Nanobody variants against an ASCH domain-containing protein

The surface covered by this nanobody lay on an ASCH domain-containing protein from Burkholderiales. It took in the target's N-terminal strand, part of a helix, and neighboring strands joined by a loop rich in charged residues. All structures and outcomes below express how a prediction saw the interface, and none was measured at the bench.

Target sequence: MHVQVIGFIPPHVGLEGEFNTVRLGGKMAKVLTPGQEVFLMDEKEKAVFGRAAVISVEMGKLEELCEVHAHKNHTELANDPAGAPQRLMTFIQKIFGPHIAPPHKRTCVVYLRRIE

Starting nanobody sequence: DVQLVESGGGLVQAGGSLRLSCAASGFDFSDYPMYWGRQAPGKGREWVSGINKGTDKTAYASSVKGRFTISRDNAKNTLYLQMNNLKPEDTALYYCARLVDDGFTKSLYWGQGTQVTVSS

In silico complex, binder last:
Amino acid sequence: MHVQVIGFIPPHVGLEGEFNTVRLGGKMAKVLTPGQEVFLMDEKEKAVFGRAAVISVEMGKLEELCEVHAHKNHTELANDPAGAPQRLMTFIQKIFGPHIAPPHKRTCVVYLRRIE
Amino acid sequence: DVQLVESGGGLVQAGGSLRLSCAASGFDFSDYPMYWGRQAPGKGREWVSGINKGTDKTAYASSVKGRFTISRDNAKNTLYLQMNNLKPEDTALYYCARLVDDGFTKSLYWGQGTQVTVSS
């Protein structure tokens, strides 16, 4: 039996309450369903630190999803909403590079509600 | 083939202790973080505890913290759960689990489980 896990690179910022995470590609949309419970895992230590419910999964282009959703991304919850799309896009492109994360990259936005 | 075989369950009175074991085979046990979970009758599966491959990081669900201790012996490919001060609400089928990570998605793969029953 398999239970889905969503990993986060430390430090764990904005992972309380309701938030989203941006995941490149379409794989999350294939394995996640609204209402499903998932475990949250520290990517560095591979330690489970919590549980969350999936609220929604939305597919689109990276740039468009950032325009709509960046202000509710866990990394942006404590920041001024103005400029959130550009900051999130820049952050993602720093992690993956422009070849892997071009503006038109097929992407998922996963909304989560923290349970534990 | 990956196998996770739990043992050490049984009937114990409240306040008692049990030590669960999970024998792992079919993979390089020392390279993987390992986990315990449980499922009580009529409930979903609950995460209980986890340990990293280096044994220096452990984590526990709030309901068991201070009472349960996870450990591993990489030379024996075995994961342990020491359960102290057991309560009736700890009654469940206990499973060990391994992380499955293909670089795109992650899941926990669970064994068959060992029954723990705590009587008052």
């Amino acid at each position: 039996m398999h239970v889905q896990v969503i990993g986060f690179i430390p430090p764990h910022v904005g992972l309380e309450g309701e938030f989203n995470t941006v995941r490149l590609g379409g794989k999350m949309a294939k394995v996640l369903t609204p209402g499903q419970e998932v475990f949250l895992m520290d990517e560095k230590e591979k330690a489970v630190f919590g549980r969350a419910a999936v609220i929604s999964v939305e597919m689109g282009k990276l740039e468009e999803l950032c325009e709509v959703h960046a202000h509710k991304n866990h990394t942006e919850l404590a920041n001024d909403p103005a400029g959130a799309p550009q900051r999130l896009m820049t952050f993602i492109q720093k992690i993956f590079g422009p070849h892997i994360a071009p503006p038109h990259k097929r992407t998922c936005v996963v909304y989560l509600r923290r349970i534990e | 083939d990956v196998q996770l075989v739990e043992s050490g369950g049984g009937l114990v009175q409240a306040g008692g202790s049990l030590r669960l074991s999970c024998a792992a085979s079919g993979f390089d046990f020392s390279d993987y973080p390992m986990y315990w979970g449980r499922q009580a009758p009529g409930k979903g599966r609950e995460w209980v505890s986890g340990i990293n491959k280096g044994t220096d990081k452990t984590a526990y669900a709030s309901s068991v913290k201070g009472r349960f201790t996870i450990s591993r012996d990489n030379a024996k490919n075995t994961l342990y759960l020491q359960m102290n001060n057991l309560k009736p609400e700890d009654t469940a089928l206990y499973y060990c689990a391994r992380l499955v990570d293909d670089g795109f998605t992650k899941s926990l793969y669970w064994g068959q489980g060992t029954q723990v029953t705590v009587s008052s």

Residues are numbered sequentially along each chain, not by an antibody scheme, and all substitutions are in the binder. In the starting model, the end of the binder's CDR3 and the adjoining framework ran alongside the target's N-terminal strand. Binder Lys106, Leu108 and Trp110 made main-chain hydrogen bonds with target Val5, Val3 and Met1, respectively. Binder Tyr35 and Trp47 covered a hydrophobic patch formed by target Phe39, Met41 and Val48, while CDR2 faced the charged loop.

1. The first design modeled was Asn52Gln, and it appeared to enhance predicted binding over the start. In CDR2, the asparagine had only grazed target Glu45, whereas the glutamine hydrogen-bonded to that residue's backbone. Glutamine carries the same amide on a side chain one methylene longer, so the extra reach probably helped it meet the target. This design became the running best.

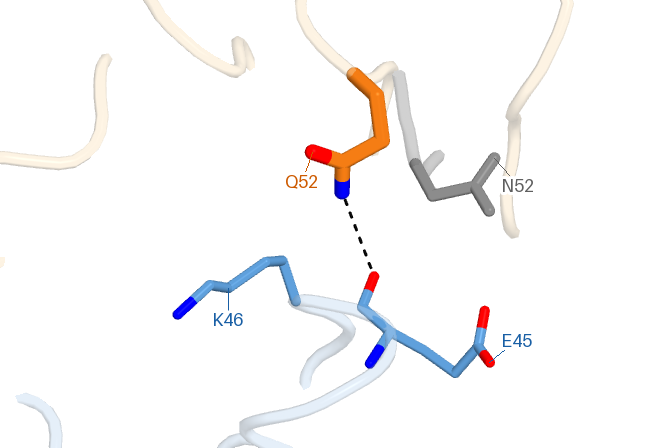
Asn52Gln beside target Glu45 and Lys46, with the old side chain in gray, the new one in orange and target residues in blue. Only one of the repeated predictions is pictured each time, with dashes for its possible hydrogen bonds; a bond that most other predictions lack is treated as absent in the text.

2. The Lys106Ile variant's predicted affinity for the target decreased sharply. In CDR3, the lysine had rested against target Val5, paired with its backbone and formed a salt bridge with target Glu43, despite the like charge of target Lys46 nearby. The isoleucine variant could not be placed reliably, so its contacts were unknown. A hydrocarbon side chain cannot form a salt bridge, which may explain the loss. Lys106 was retained.

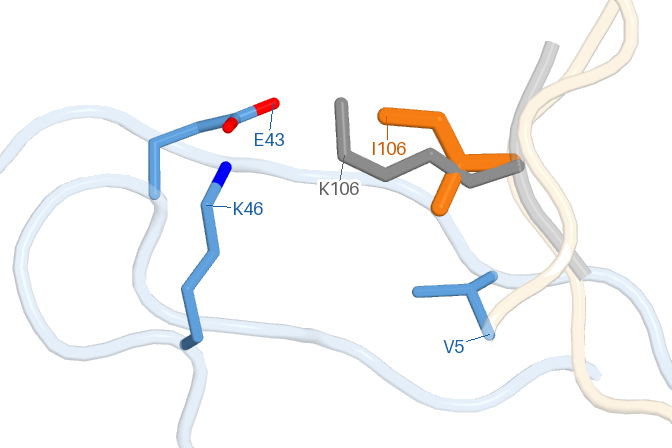
Lys106Ile laid onto the earlier design's pose, with target Val5, Glu43 and Lys46.

3. For Lys106Asn, the call was that predicted binding was far down. Again, no dependable arrangement of the complex emerged. Asparagine is polar, but it is short and neutral, so the result suggested that polarity alone could not replace a positive charge extended toward target Glu43. The running best still carried only Asn52Gln.

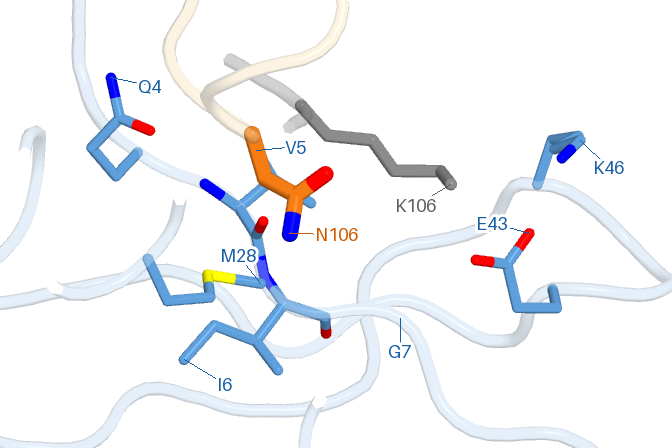
Lys106Asn laid onto the earlier design's pose, with target residues including Val5, Glu43 and Lys46.

4. Ser107Thr was modeled next, and it greatly enhanced predicted binding. The CDR3 serine had hydrogen-bonded to target His2 and leaned on target Gln4. Threonine lay against both and made its hydrogen bond to Gln4 instead. Elsewhere, binder Leu108 gained contact with target Val3, binder Trp110 with target His2, and binder Lys57 bonded to the backbone of target Lys44. Binder Gln52 lost its bond to target Glu45, and binder Leu99 left target Met41. Threonine adds a methyl group and favors an extended backbone, so it may have settled this segment against the target's strand. The substitution joined Asn52Gln in the running best.

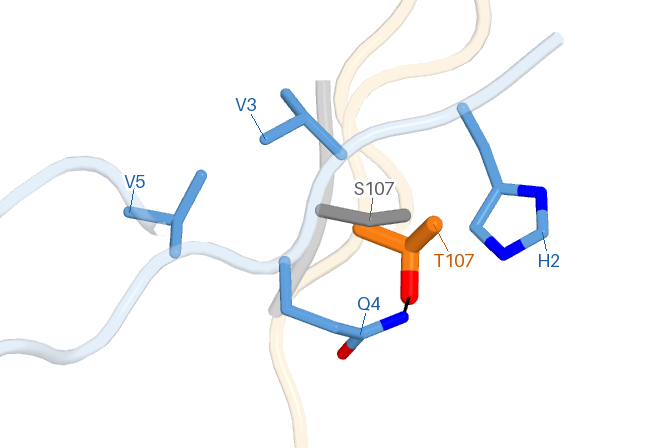
Ser107Thr with target His2, Val3, Gln4 and Val5.

5. The Asp31Asn variant's computed affinity was essentially maintained. Neither residue made lasting contact with the target from this CDR1 position, so removing the negative charge presumably changed little at the interface. The substitution was not carried forward.

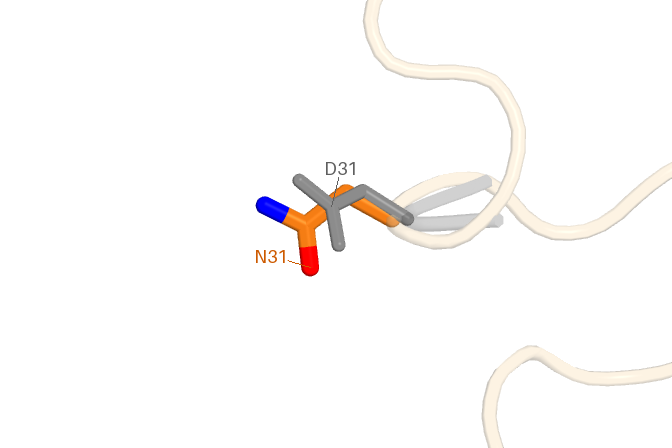
Asp31Asn, with no target residue near enough to be drawn.

6. The call for Gln52Ser was that modeled binding was down. In the running best, the glutamine lay against target Lys46, while serine had no persistent partner. Binder Lys57 also lost its bond to the backbone of target Lys44, although binder Leu99 returned to target Met41. Both shorter residues at position 52, asparagine and serine, had now fared worse than glutamine, which pointed to reach as the useful property. Gln52 stayed.

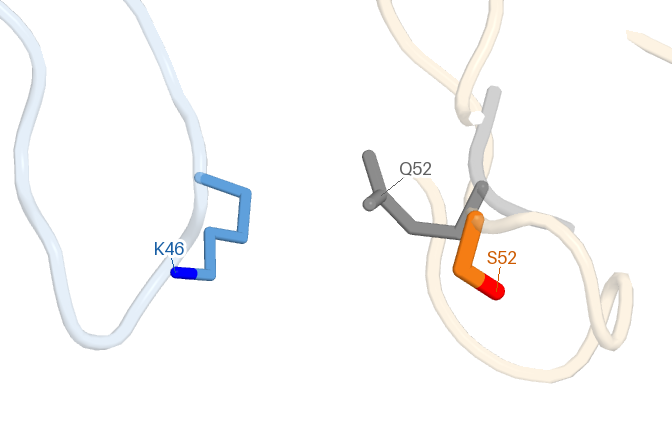
Gln52Ser with target Lys46.

7. Modeling Thr105Val appeared to leave binding about unchanged. Threonine and valine have nearly the same branched shape, and from this CDR3 position both sat against Lys27 and Val31 of the target's helix. The threonine hydroxyl therefore seemed to contribute little that a methyl group could not. The running best kept Thr105.

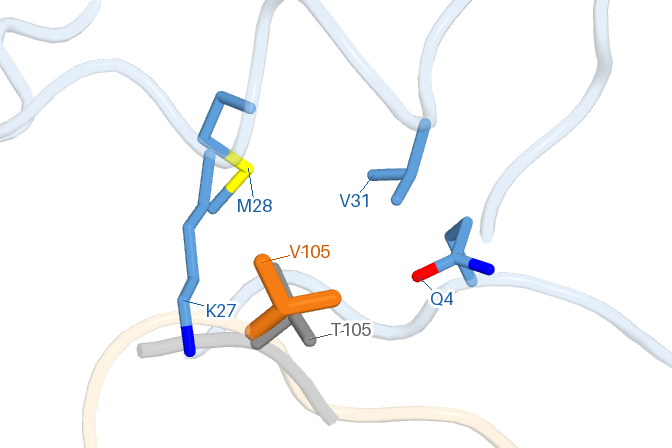
Thr105Val with target Gln4, Lys27, Met28 and Val31.

8. The Phe104Glu variant's predicted affinity increased. The CDR3 phenylalanine had simply rested on target Lys27. Glutamate kept that contact and added hydrogen bonds to the backbone of target Gly26 and Lys27. Binder Asp102 also came against target Lys27, and binder Thr105 against target Met28. Target Gly26 and Lys27 begin a helix, where backbone NH groups are typically exposed and a negative charge is favorable, so the carboxylate plausibly capped the helix end. Phe104Glu was added to Asn52Gln + Ser107Thr in the running best.

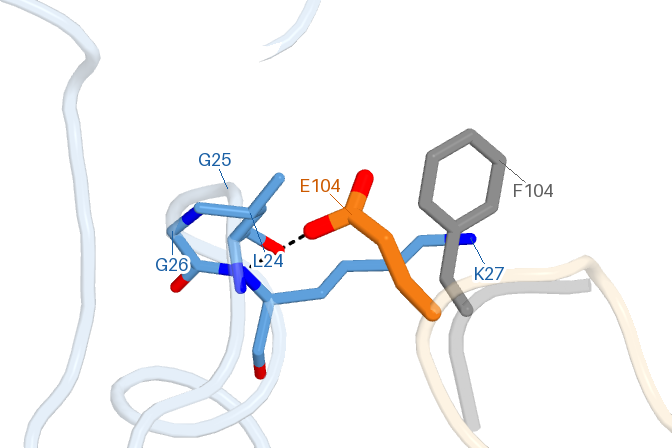
Phe104Glu with target Leu24, Gly25, Gly26 and Lys27.

9. For Leu108Val, predicted binding was steeply down. The CDR3 leucine had paired with the backbone of target Val3 and nestled among target Val3, Val5 and Phe39. The valine variant gave no trustworthy placement from which to read contacts. Valine is also hydrophobic, but it is shorter and branches closer to the backbone, so it probably could not fill the same space. Leu108 was kept.

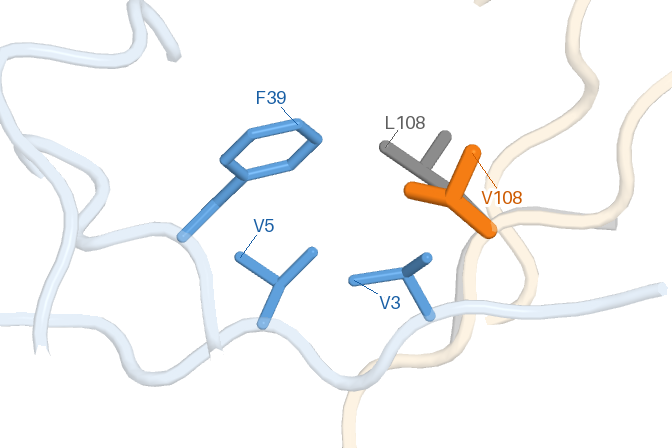
Leu108Val with target Val3, Val5 and Phe39.

10. The design modeled here was Lys57His, and predicted binding appeared largely unaffected. The CDR2 lysine had formed a salt bridge with target Glu45 and a hydrogen bond to the backbone of target Lys44. Histidine only brushed target Lys44, Glu45 and Lys46. Polar contacts at a protein surface compete with water, which may be why these could be lost at so little cost. The running best was unchanged.

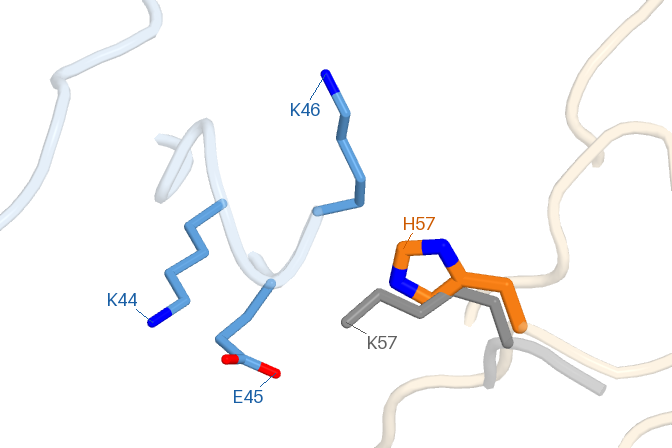
Lys57His with target Lys44, Glu45 and Lys46.

11. The Lys57Asn variant's expected affinity was about maintained. Asparagine gave up the lysine's interactions with target Lys44 and Glu45 and found no consistent replacement. Together with the histidine result, this suggested that the salt bridge from position 57 added little. The substitution was not adopted.

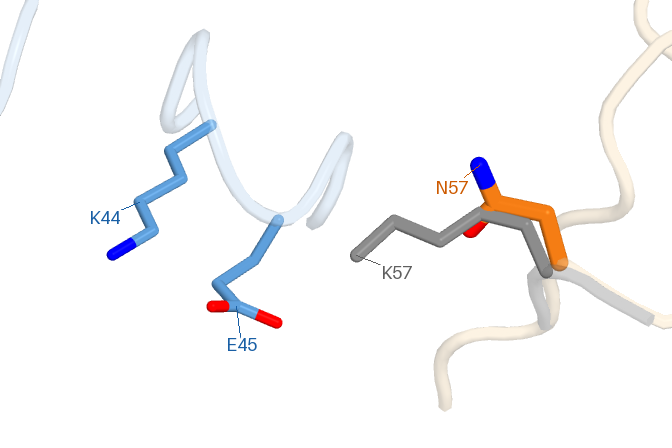
Lys57Asn with target Lys44 and Glu45.

12. The call for Ala59Ile was that computed binding was flat. Both side chains touched target Ala47 from CDR2, and the larger one found no further partner. Binder Tyr35 gained a bond to the backbone of target Lys46 and binder Leu99 met target Met41, while binder Lys57 lost its bond to target Lys44. These shifts may have offset one another or simply mattered little. Ala59 remained.

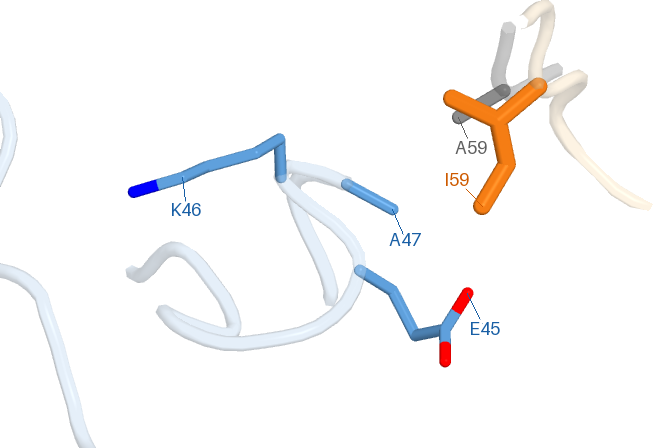
Ala59Ile with target Glu45, Lys46 and Ala47.

13. When Thr105Gln was modeled, it appeared to impair binding. The threonine had contacted target Lys27 and Met28. Glutamine kept both, reached target Gln4 and Val31, and hydrogen-bonded to target Gln4 and the backbone of target Val5. Binder Tyr35 also gained a bond to the backbone of target Lys46. These richer contacts did not explain the poorer result. One possibility was the cost of confining a long, flexible polar side chain where compact threonine or valine sufficed. Thr105 was retained.

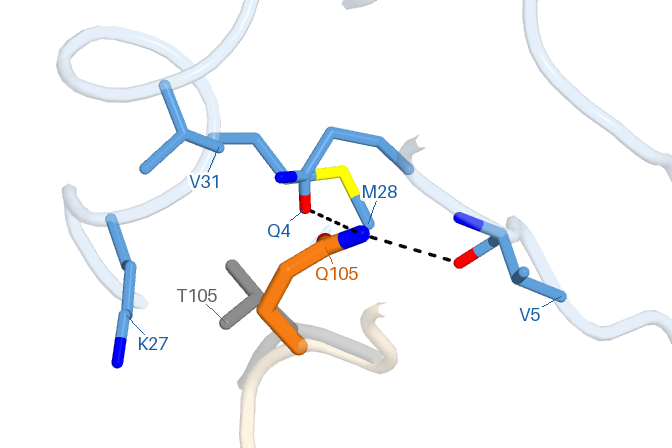
Thr105Gln with target Gln4, Val5, Lys27, Met28 and Val31.

14. The Glu104Ser variant's predicted affinity decreased. Serine still touched target Lys27, but the hydrogen bonds to the backbone of target Gly26 and Lys27 disappeared. So did the contacts of binder Asp102 with target Lys27 and binder Thr105 with target Met28. Neither a large aromatic ring nor a small hydroxyl had matched glutamate, consistent with a need for an acidic group that reaches the helix end. Glu104 stayed.

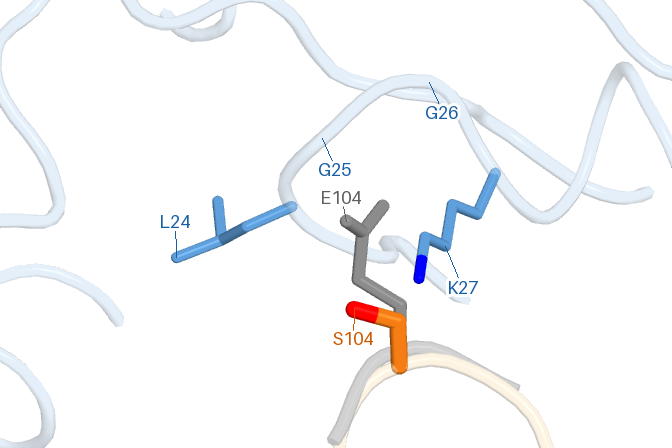
Glu104Ser with target Leu24, Gly25, Gly26 and Lys27.

15. For Thr105Val, now made alongside binder Glu104, predicted binding was flat. Valine preserved the threonine's contacts with target Lys27 and Met28 and added target Val31, without evident benefit. As before, compact shape seemed to matter more here than the hydroxyl. The substitution was not carried forward.

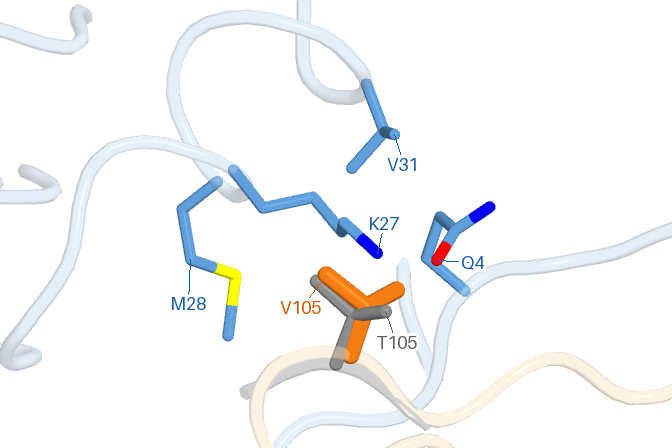
Thr105Val with target Gln4, Lys27, Met28 and Val31.

16. Asp56Thr was modeled and appeared to leave predicted binding where it was. Neither aspartate nor threonine engaged the target steadily from this CDR2 position, which probably explains why a change in both charge and shape was tolerated. The running best kept Asp56.

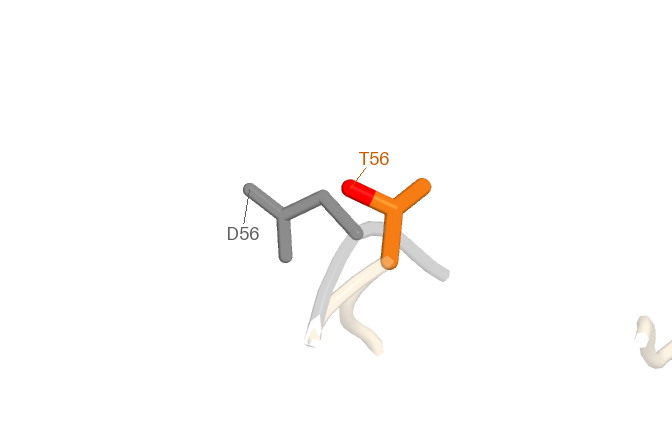
Asp56Thr, with no target residue close enough to be shown.

17. The Lys106Met variant's computed affinity decreased greatly. Methionine kept the main-chain bond and side-chain contact with target Val5 and also touched target Met41. The salt bridge to target Glu43 was gone, however, and binder Lys57 lost its bond to target Lys44. Methionine approximates lysine's long, unbranched shape without its charge. Since isoleucine and asparagine were also neutral and also far worse, the missing charge was the likeliest common cause. Lys106 was retained.

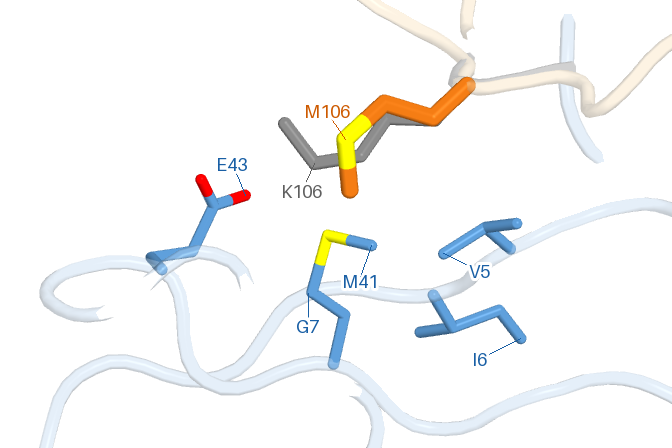
Lys106Met with target Val5, Ile6, Gly7, Met41 and Glu43.

The best design overall was Asn52Gln + Phe104Glu + Ser107Thr, reached in design 8. Its predicted binding was far better than that of the start, and its interface was modeled with confidence.

Final nanobody sequence: DVQLVESGGGLVQAGGSLRLSCAASGFDFSDYPMYWGRQAPGKGREWVSGIQKGTDKTAYASSVKGRFTISRDNAKNTLYLQMNNLKPEDTALYYCARLVDDGETKTLYWGQGTQVTVSS

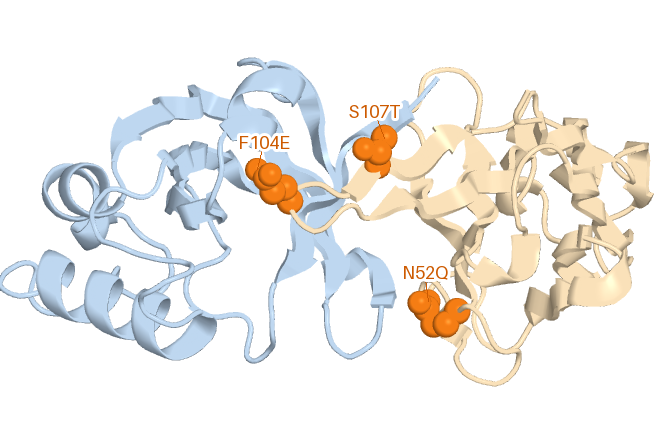
The whole final complex, with the target in pale blue, the binder in pale orange and the side chains that differ from the start as orange spheres.

Taken together, the predictions favored a binder whose CDR3 pairs with the target's N-terminal strand and holds it with well-matched side chains. At binder position 106 they favored lysine, with its positive charge reaching target Glu43. At 107 they favored threonine against target His2 and Gln4, and at 108 leucine among target Val3, Val5 and Phe39. Smaller gains came from glutamate at 104, facing the start of the target's helix, and from glutamine at 52, long enough to reach target Glu45 or Lys46. Position 105 suited a compact threonine or valine. Binder Tyr35, Trp47 and Trp110 covered hydrophobic target surface, but were never varied, so their importance went untested.

The predictions argued most strongly against neutral residues at 106 and against shortening Leu108 to valine. They also disfavored short side chains at 52, serine or phenylalanine at 104, and glutamine at 105, despite its extra contacts. The substitutions tried at binder positions 31, 56, 57 and 59 made little difference to modeled binding, even where a salt bridge was lost.